# Side-chain swaps in a nanobody against carboxymethylenebutenolidase

The starting design is a 119-residue nanobody modelled against a bacterial carboxymethylenebutenolidase. Every structure and outcome here is a computed prediction that has not been checked by experiment.

Target sequence: MWNNFQTDAYEGLIAETISVTGHGGKPVRAYYSRPLGEGPFPGILLIHHMPGWDQFTRETARRFAAQGYSVISPNLYEDFGHGTPEEVAERAREQGGMVDKDVMEDCDGALSFLRSQPNASGRVGVIGMCSGGRHTFLAACTLEGIDCAVDCWGGGVVCPPEQLTPQRPVQPLDYAEKLICPLLGIFGNEDWSPTKEDVDVLEARLKELGKDYEFHRYDGAAHGFWYYHRPMYKHEQAMDSLEKVLAFFEKHLK

Starting nanobody: QVQLQESGGGLVQPGGSLRLSCAASGFTLSDYIMSWVRQAPGEGREWVSTIGPRDGSTYYADSVKGRFTIARDNVKNTLYLLMDSLKSDDTAVYYCARWDSILEEFRYWGQGTQVTVSS

Backbone model:
């Protein structure tokens, strides 16, 4: 059996696209999933990776919902037009990528939606992978009311000044002093973004600042090792790290 | 137009060596993250090795670490995979691929070259 210890709530799930207020006060679509029932349910903000709202992102939202969380993932590509996830991601690439300020405002709108729900417990965690891992670190340092955060192989948290762009104008590491919630980091030791050396720099800074953090670093895993449909997938490392993430969310949100 | 063409595959005995080549055209190879990915019969694609842009930092899957070496020749605009101590489990079609840092996936692929390690 694929997972003998994970049981759906037996009540089913809601999964739908909704609208939240995002950057510039405009509507931003969001993927929303939760268990049936009255709750209370802790919330999870899922910050998607490239190429956006793909099958992995939507399935991940439903997997956390099956564990008793209200999960929301805002469409960070709202301004890049319609199309398949690949087409929309390509337009985003042509324009220099997602704008950090807009991403934080969209995430804040999604968090406000979670908190406003009648079934909300009042606790909210954040998780993201790849570019979403970087945005998760930035969100944990800059947004209010986040109880814990999970950075999965977020490249560019540590980055040299010459790699900054108008869309990504800051090194998120420079905000580490503002981190007040527990942080879980999931990293592959064969990754090129972040490199294991980048992860060393991040850990050293968090340790220097006395932050509450927990890193799991996986030998034999490179970038994006949870994506079961891609060449980078590493089953044993993916299953172990997912177990760590679920235990972390249980500890801090339930 | 981005093109990648692999060569150098063949039949080899266990313990043997091969050098795979990937000729790149339409872009400067050293500006991009480049990888080798393999696919054994009836299996999914498996990442093998990556070389970073410019400084040439290298990364290896555990299954090949210490046996395979990724390298490039910027003058010839050619990527290499030097394979030593080959095992039957290394039998696969080997692809050269260019990583897209924005899409966070392998965007451009060659046609592949067959490596067969006979037991």
């Amino acid at each position: 059996m694929w997972n003998n210890f994970q049981t759906d709530a037996y009540e089913g799930l809601i999964a739908e696209t909704i609208s939240v207020t995002g950057h510039g006060g405009k509507p931003v679509r969001a993927y929303y999933s939760r268990p049936l029932g009255e709750g209370p349910f802790p919330g999870i903000l899922l910050i998607h990776h490239m190429p956006g709202w793909d099958q992995f992102t939507r399935e991940t939202a439903r997997r956390f919902a099956a564990q008793g969380y209200s999960v929301i993932s805002p469409n960070l590509y709202e301004d890049f037009g319609h199309g398949t996830p690949e087409e929309v991601a390509e337009r985003a690439r042509e324009q220099g990528g997602m704008v950090d300020k807009d991403v934080m405002e969209d995430c804040d709108g999604a968090l406000s939606f979670l908190r406003s729900q009648p079934n909300a417990s009042g606790r909210v965690g954040v998780i993201g992978m790849c570019s979403g891992g970087r945005h998760t670190f930035l969100a944990a340092c800059t947004l209010e009311g986040i109880d814990c955060a999970v950075d999965c192989w977020g490249g560019g948290v540590v980055c040299p000044p010459e790699q900054l762009t108008p869309q990504r104008p800051v090194q998120p590491l420079d905000y580490a002093e503002k981190l007040i919630c527990p942080l879980l980091g999931i990293f592959g030791n064969e990754d090129w973004s972040p490199t294991k050396e980048d992860v060393d720099v991040l850990e050293a800074r968090l340790k220097e600042l006395g932050k509450d953090y927990e890193f799991h670093r996986y030998d034999g895993a490179a970038h994006g090792f949870w994506y079961y449909h891609r060449p980078m997938y590493k089953h044993e490392q993916a299953m172990d790290s997912l177990e760590k993430v679920l235990a972390f969310f249980e500890k801090h949100l339930k | 137009q981005v093109q990648l063409q692999e060569s150098g595959g063949g039949l080899v005995q266990p313990g043997g060596s091969l050098r795979l080549s990937c000729a790149a055209s339409g872009f400067t190879l050293s500006d991009y993250i480049m990888s080798w990915v393999r696919q054994a019969p009836g299996e999914g694609r498996e990442w093998v090795s990556t070389i970073g842009p410019r400084d040439g930092s290298t990364y290896y899957a555990d299954s090949v670490k210490g046996r395979f070496t990724i390298a490039r020749d910027n003058v010839k605009n050619t990527l290499y995979l030097l394979m030593d101590s080959l095992k039957s489990d290394d039998t696969a079609v080997y692809y050269c691929a260019r990583w897209d840092s924005i899409l966070e996936e392998f965007r451009y692929w060659g046609q592949g070259t067959q490596v067969t390690v006979s037991s």

Residues are numbered sequentially along each chain, not by an antibody scheme.

The nanobody's Ile33 (CDR1), Thr50 and Tyr59 (CDR2), and Trp99 (CDR3) gather around target Trp192, a loop residue. Its framework lies against target Pro231 and Glu190. CDR3 also reaches target Cys130, Arg230 and the helix bearing Ala89, Glu90 and Arg93. Each mutant is made from the best design so far and compared with it.

## E105L

Problem: What happens when Glu105 in CDR3 becomes leucine?

Solution: Predicted affinity rises, and E105L is kept. The glutamate forms a salt bridge with target Arg230 but also sits near target Glu86. Leucine packs against target Pro51 instead, so relief from repulsion and added nonpolar contact probably outweigh the lost bridge. Elsewhere, binder Asp100 gains a salt bridge with target Arg93, while binder Trp47 and Trp99 gain packing against target Pro231 and Met232, respectively.

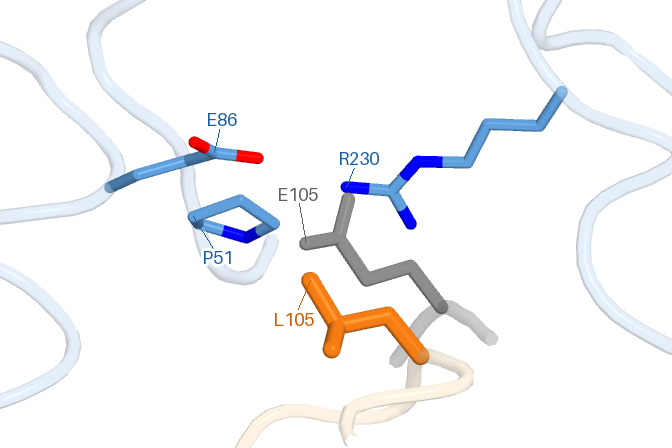
E105L, with the old side chain in gray, the new one in orange, and target Pro51, Glu86 and Arg230 in blue. These views use one predicted model apiece and draw its polar contacts as dashes; the text counts only contacts that most of the models share.

## D100E

Problem: How does lengthening CDR3's Asp100 to glutamate affect the design?

Solution: Predicted affinity falls sharply. Aspartate rests against target Arg93 and forms a salt bridge with it, whereas glutamate only grazes it. Binder Trp47 also loses its packing against target Pro231. The charge is unchanged, which suggests that the pairing depends on side-chain length.

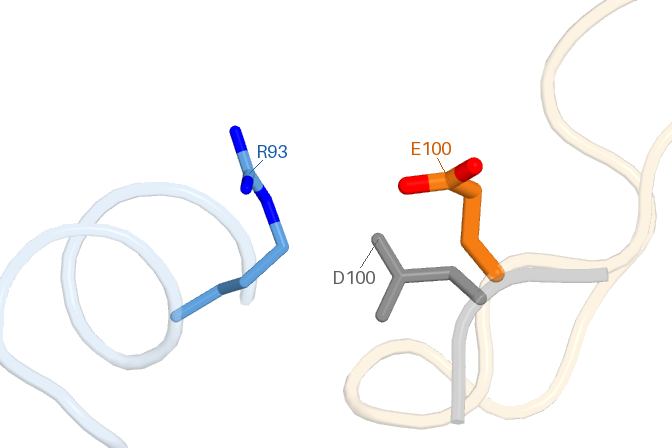
D100E beside target Arg93.

## W99I

Problem: Trp99 in CDR3 becomes isoleucine. What follows?

Solution: The swap is expected to hurt badly. Tryptophan touches target Trp192, His223 and Met232, a spread that a smaller, branched side chain probably cannot cover. The mutant cannot be placed reliably on the target, so its contacts are unknown.

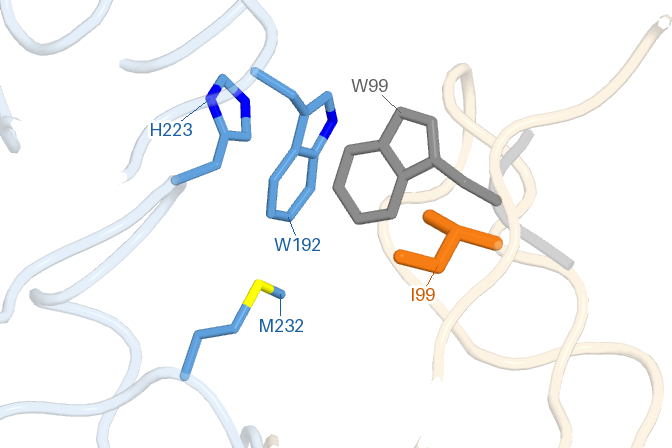
W99I with target Trp192, His223 and Met232.

## T50L

Problem: What is the effect of leucine in place of CDR2's Thr50?

Solution: Predicted affinity decreases greatly. Threonine lies against target Trp192, and no dependable binding arrangement emerges with leucine. The larger side chain may crowd a spot already shared by several binder residues.

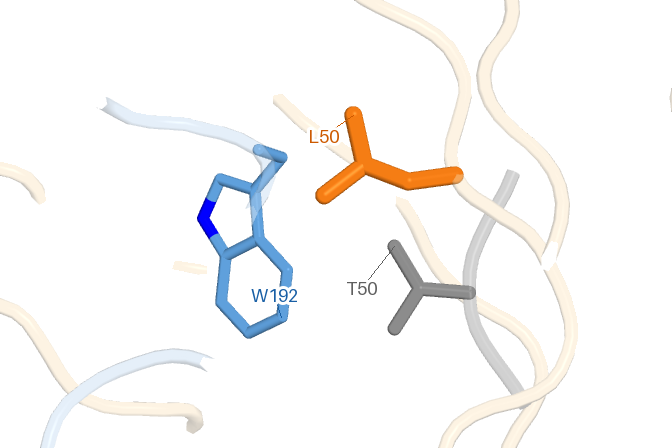
T50L next to target Trp192.

## D100R

Problem: How does the design fare with arginine replacing Asp100 in CDR3?

Solution: Predicted affinity falls steeply. The mutant's position is uncertain, but the swap would replace a salt bridge to target Arg93 with two neighboring positive charges. Together with D100E, this suggests that the site suits a side chain that is both acidic and short.

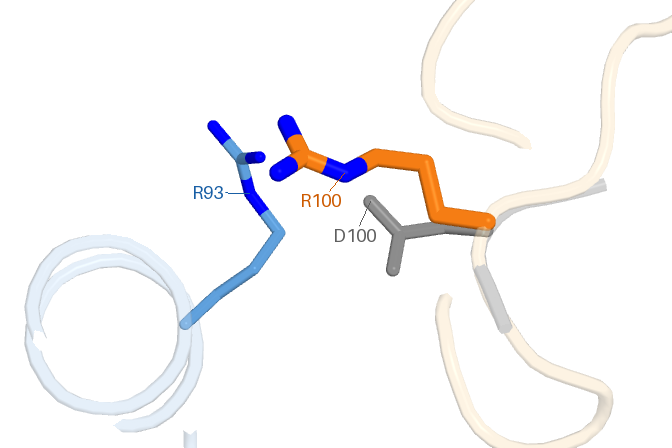
D100R laid onto the earlier design's pose, near target Arg93.

## I33V

Problem: What does trimming CDR1's Ile33 to valine do?

Solution: Predicted affinity increases, and I33V joins E105L in the best design so far. Both side chains pack against target Trp192, so the contacts do not explain the gain. Valine, one carbon smaller, may simply fit more comfortably.

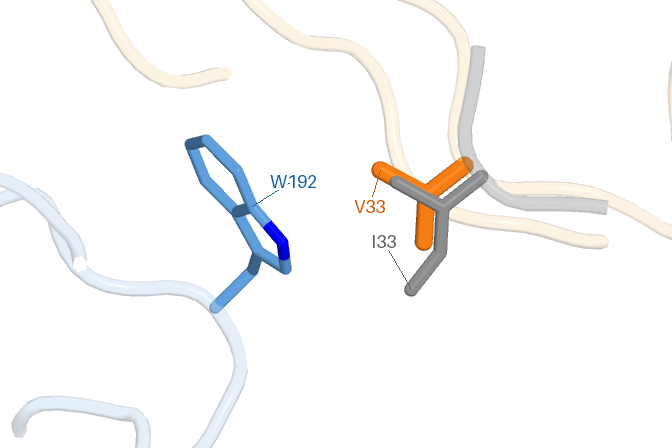
I33V beside target Trp192.

## I102E

Problem: Ile102 in CDR3 becomes glutamate. Which way does the prediction move?

Solution: This swap is expected to hurt. Either residue lies against target Arg93, but glutamate forms no salt bridge with it despite the opposite charge. Binder Asp100 loses its packing against that arginine, and binder Glu104 its packing against target His223. A nonpolar side chain may seat the loop better.

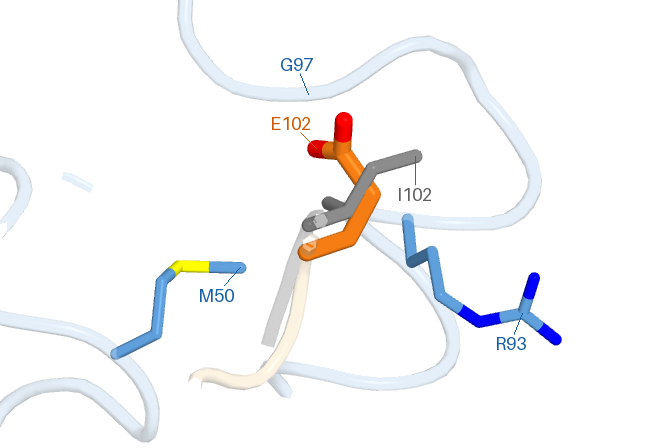
I102E with target Met50, Arg93 and Gly97.

## S101D

Problem: What comes of exchanging CDR3's Ser101 for aspartate?

Solution: Predicted affinity stays about the same, and serine is retained. Neither residue makes a lasting contact with the target, which probably explains why the added charge matters so little.

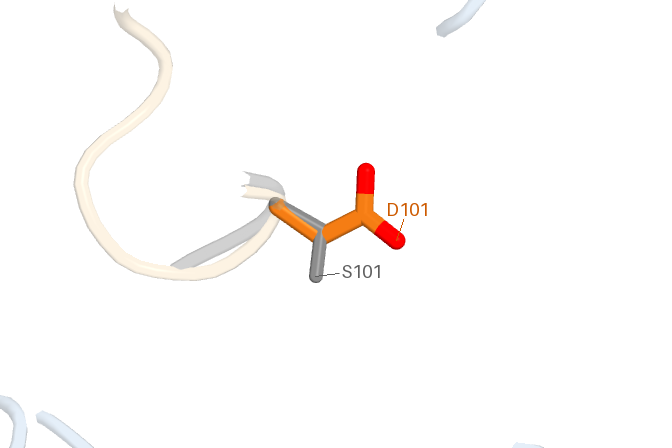
S101D, with no target residue close enough to be drawn.

## P53A and S57K

Problem: In CDR2, Pro53 becomes alanine and Ser57 becomes lysine. What is their joint effect?

Solution: Predicted affinity rises, and both swaps are carried forward. Ser57 has no stable partner on the target, whereas the longer, positive lysine forms a salt bridge with Glu197 in a target helix. Position 53 makes no consistent contact before or after. The bridge is a plausible cause, but neither swap is tested alone, so the credit belongs to the pair.

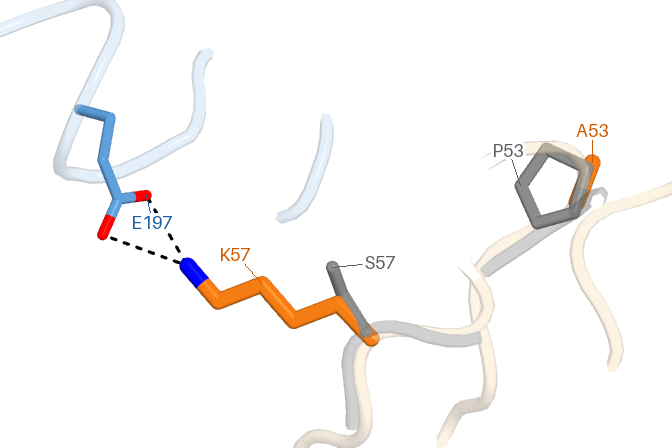
S57K and P53A, shown with target Glu197.

## E104I

Problem: How does isoleucine compare with Glu104 in CDR3?

Solution: There is a large decrease in predicted affinity. Glutamate nestles against target Cys130, Ser131 and His223, hydrogen-bonding to His223 and the Ser131 backbone. Isoleucine touches target Met50 and Cys130, but its side chain cannot make those bonds, which probably accounts for much of the cost. Binder Trp99 and Asp100 also lose packing against target Met232 and Arg93, respectively.

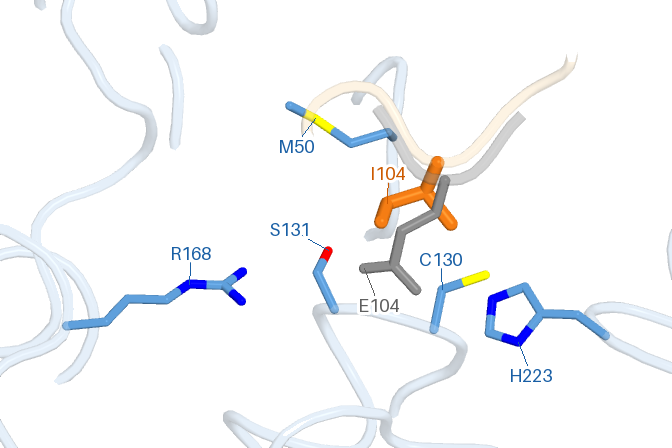
E104I among target Met50, Cys130, Ser131, Arg168 and His223.

## V33I and L103Y

Problem: Val33 in CDR1 returns to isoleucine while Leu103 in CDR3 becomes tyrosine. What results?

Solution: The pair is expected to hurt severely. Beforehand, Val33 meets target Trp192, and Leu103 rests on target Ala89 and Arg93. Afterward, the model finds no trustworthy placement. Earlier designs dock with Ile33, so a bulky tyrosine against the helix is the likelier disruption, although it is not tested separately.

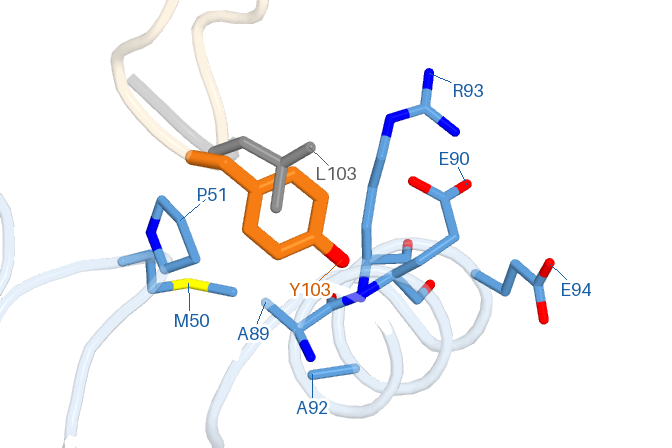
L103Y laid onto the earlier design's pose, with nearby target residues including Ala89, Glu90 and Arg93.

## F106R

Problem: What if Phe106 in CDR3 becomes arginine?

Solution: Predicted affinity falls a long way. The phenyl ring contacts target Trp192 and Met232, a largely nonpolar patch that probably accommodates a charge poorly. How the mutant would sit remains unresolved.

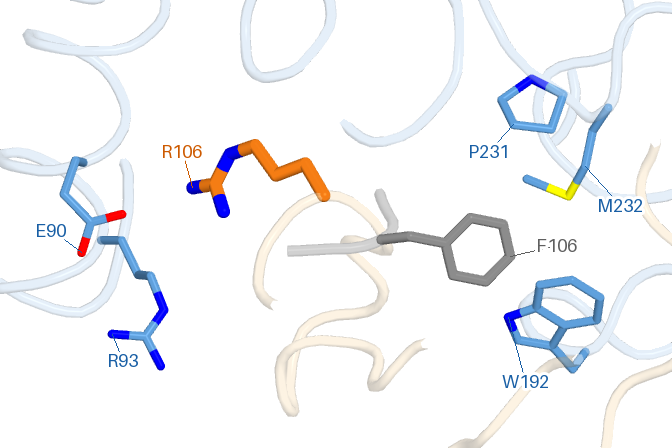
F106R overlaid on the earlier design's pose, with target Glu90, Arg93, Trp192, Pro231 and Met232.

## Y59I and F106Y

Problem: CDR2's Tyr59 becomes isoleucine and CDR3's Phe106 becomes tyrosine. How does this mutant fare?

Solution: Predicted affinity decreases sharply. Tyr59 lies along target Glu190, Asp191 and Trp192, while Phe106 meets target Trp192 and Met232. The mutant yields no reliable complex. Losing one ring, adding a hydroxyl to the other, or both could be responsible.

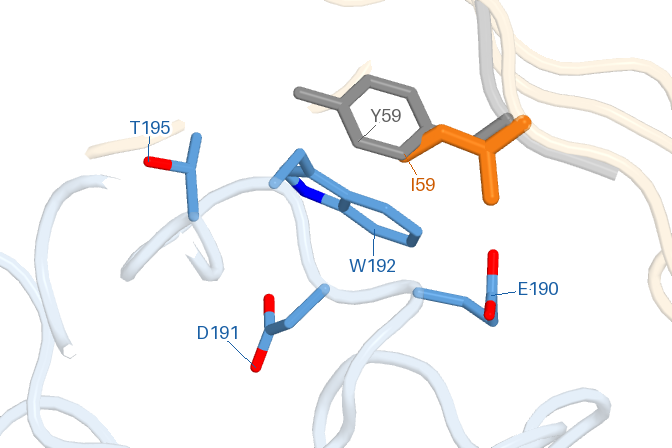
Y59I with target Glu190, Asp191, Trp192 and Thr195.

## W99Y

Problem: What happens with tyrosine in place of CDR3's Trp99?

Solution: The swap is expected to hurt greatly. Tyrosine keeps the contact with target Trp192 but loses His223 and Met232. Binder Asp100 and Glu104 also lose some packing against the target. Taken with W99I, this suggests that the site needs the breadth of tryptophan's double ring, beyond mere aromatic or nonpolar character.

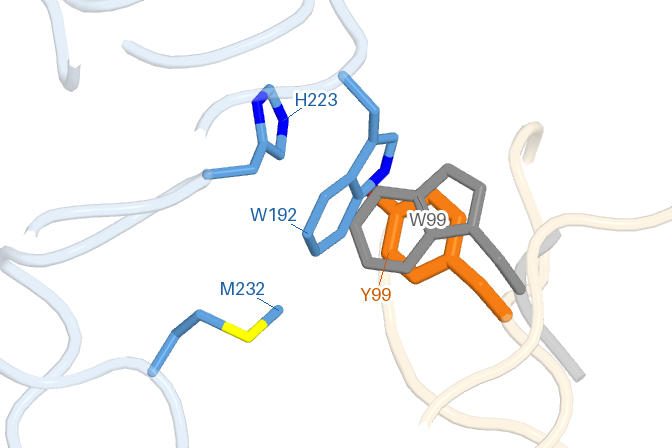
W99Y beside target Trp192, His223 and Met232.

## F106V

Problem: How does valine perform in place of Phe106 in CDR3?

Solution: Predicted affinity falls heavily. Valine is nonpolar but probably too short to span target Trp192 and Met232 as phenylalanine does, though the mutant's placement is too uncertain to show this. Every mutant that alters Phe106 fares much worse, consistent with a preference for a plain phenyl ring.

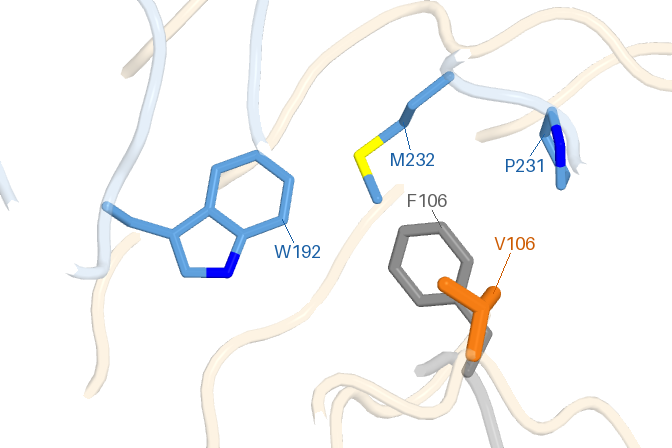
F106V set onto the earlier design's pose, with target Trp192, Pro231 and Met232.

## Y59S

Problem: What does replacing CDR2's Tyr59 with serine do?

Solution: Predicted affinity decreases, so tyrosine stays. Serine still touches target Glu190 and hydrogen-bonds to its backbone, but gives up Asp191 and Trp192. Binder Glu104 gains a salt bridge with target Arg168. These new polar contacts apparently do not make up for the ring's broad packing.

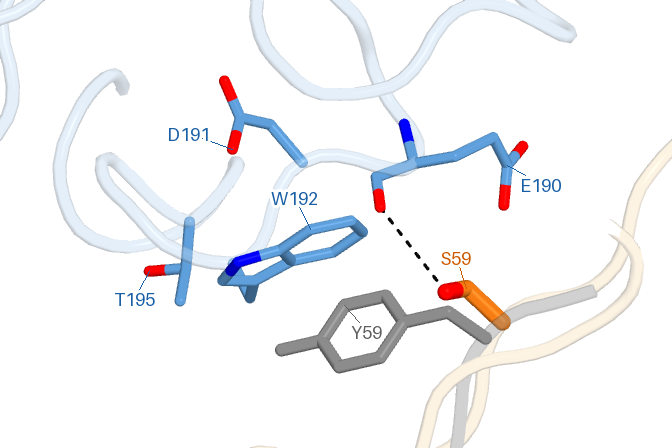
Y59S near target Glu190, Asp191, Trp192 and Thr195.

## The resulting design

The best design overall carries I33V, P53A, S57K and E105L, and its predicted affinity is far higher than that of the start. Its interface is modelled with confidence.

Final nanobody: QVQLQESGGGLVQPGGSLRLSCAASGFTLSDYVMSWVRQAPGEGREWVSTIGARDGKTYYADSVKGRFTIARDNVKNTLYLLMDSLKSDDTAVYYCARWDSILELFRYWGQGTQVTVSS

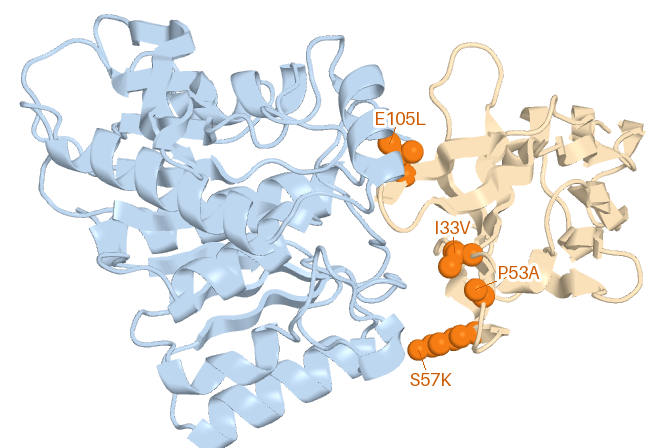
The whole final complex, with the target in pale blue, the binder in pale orange and the side chains that differ from the start as orange spheres.

## What this target wants from a binder

The predictions favor a closely fitted cluster around target Trp192: tryptophan at binder position 99, phenylalanine at 106 and tyrosine at 59, with the small Val33 and Thr50 alongside. Framework Val37, Arg45, Trp47 and Trp109 cover target Pro231, although no swap tests them.

Polar side chains are favored where they reach a specific partner. Binder Asp100 pairs with target Arg93, and binder Glu104 bonds to target Ser131 and His223. Binder Lys57, favored together with Ala53, reaches target Glu197. Aliphatic residues are preferred at binder positions 102 and 105, and possibly 103, while 101 accepts serine or aspartate.

The predictions argue against shrinking the aromatic residues, adding bulk at binder position 33 or 50, lengthening Asp100 or reversing its charge, and removing the hydrogen bonds of Glu104. They also disfavor glutamate at 102 or 105 and arginine at 106, so an opposite charge nearby on the target is not reason enough to choose a charged side chain.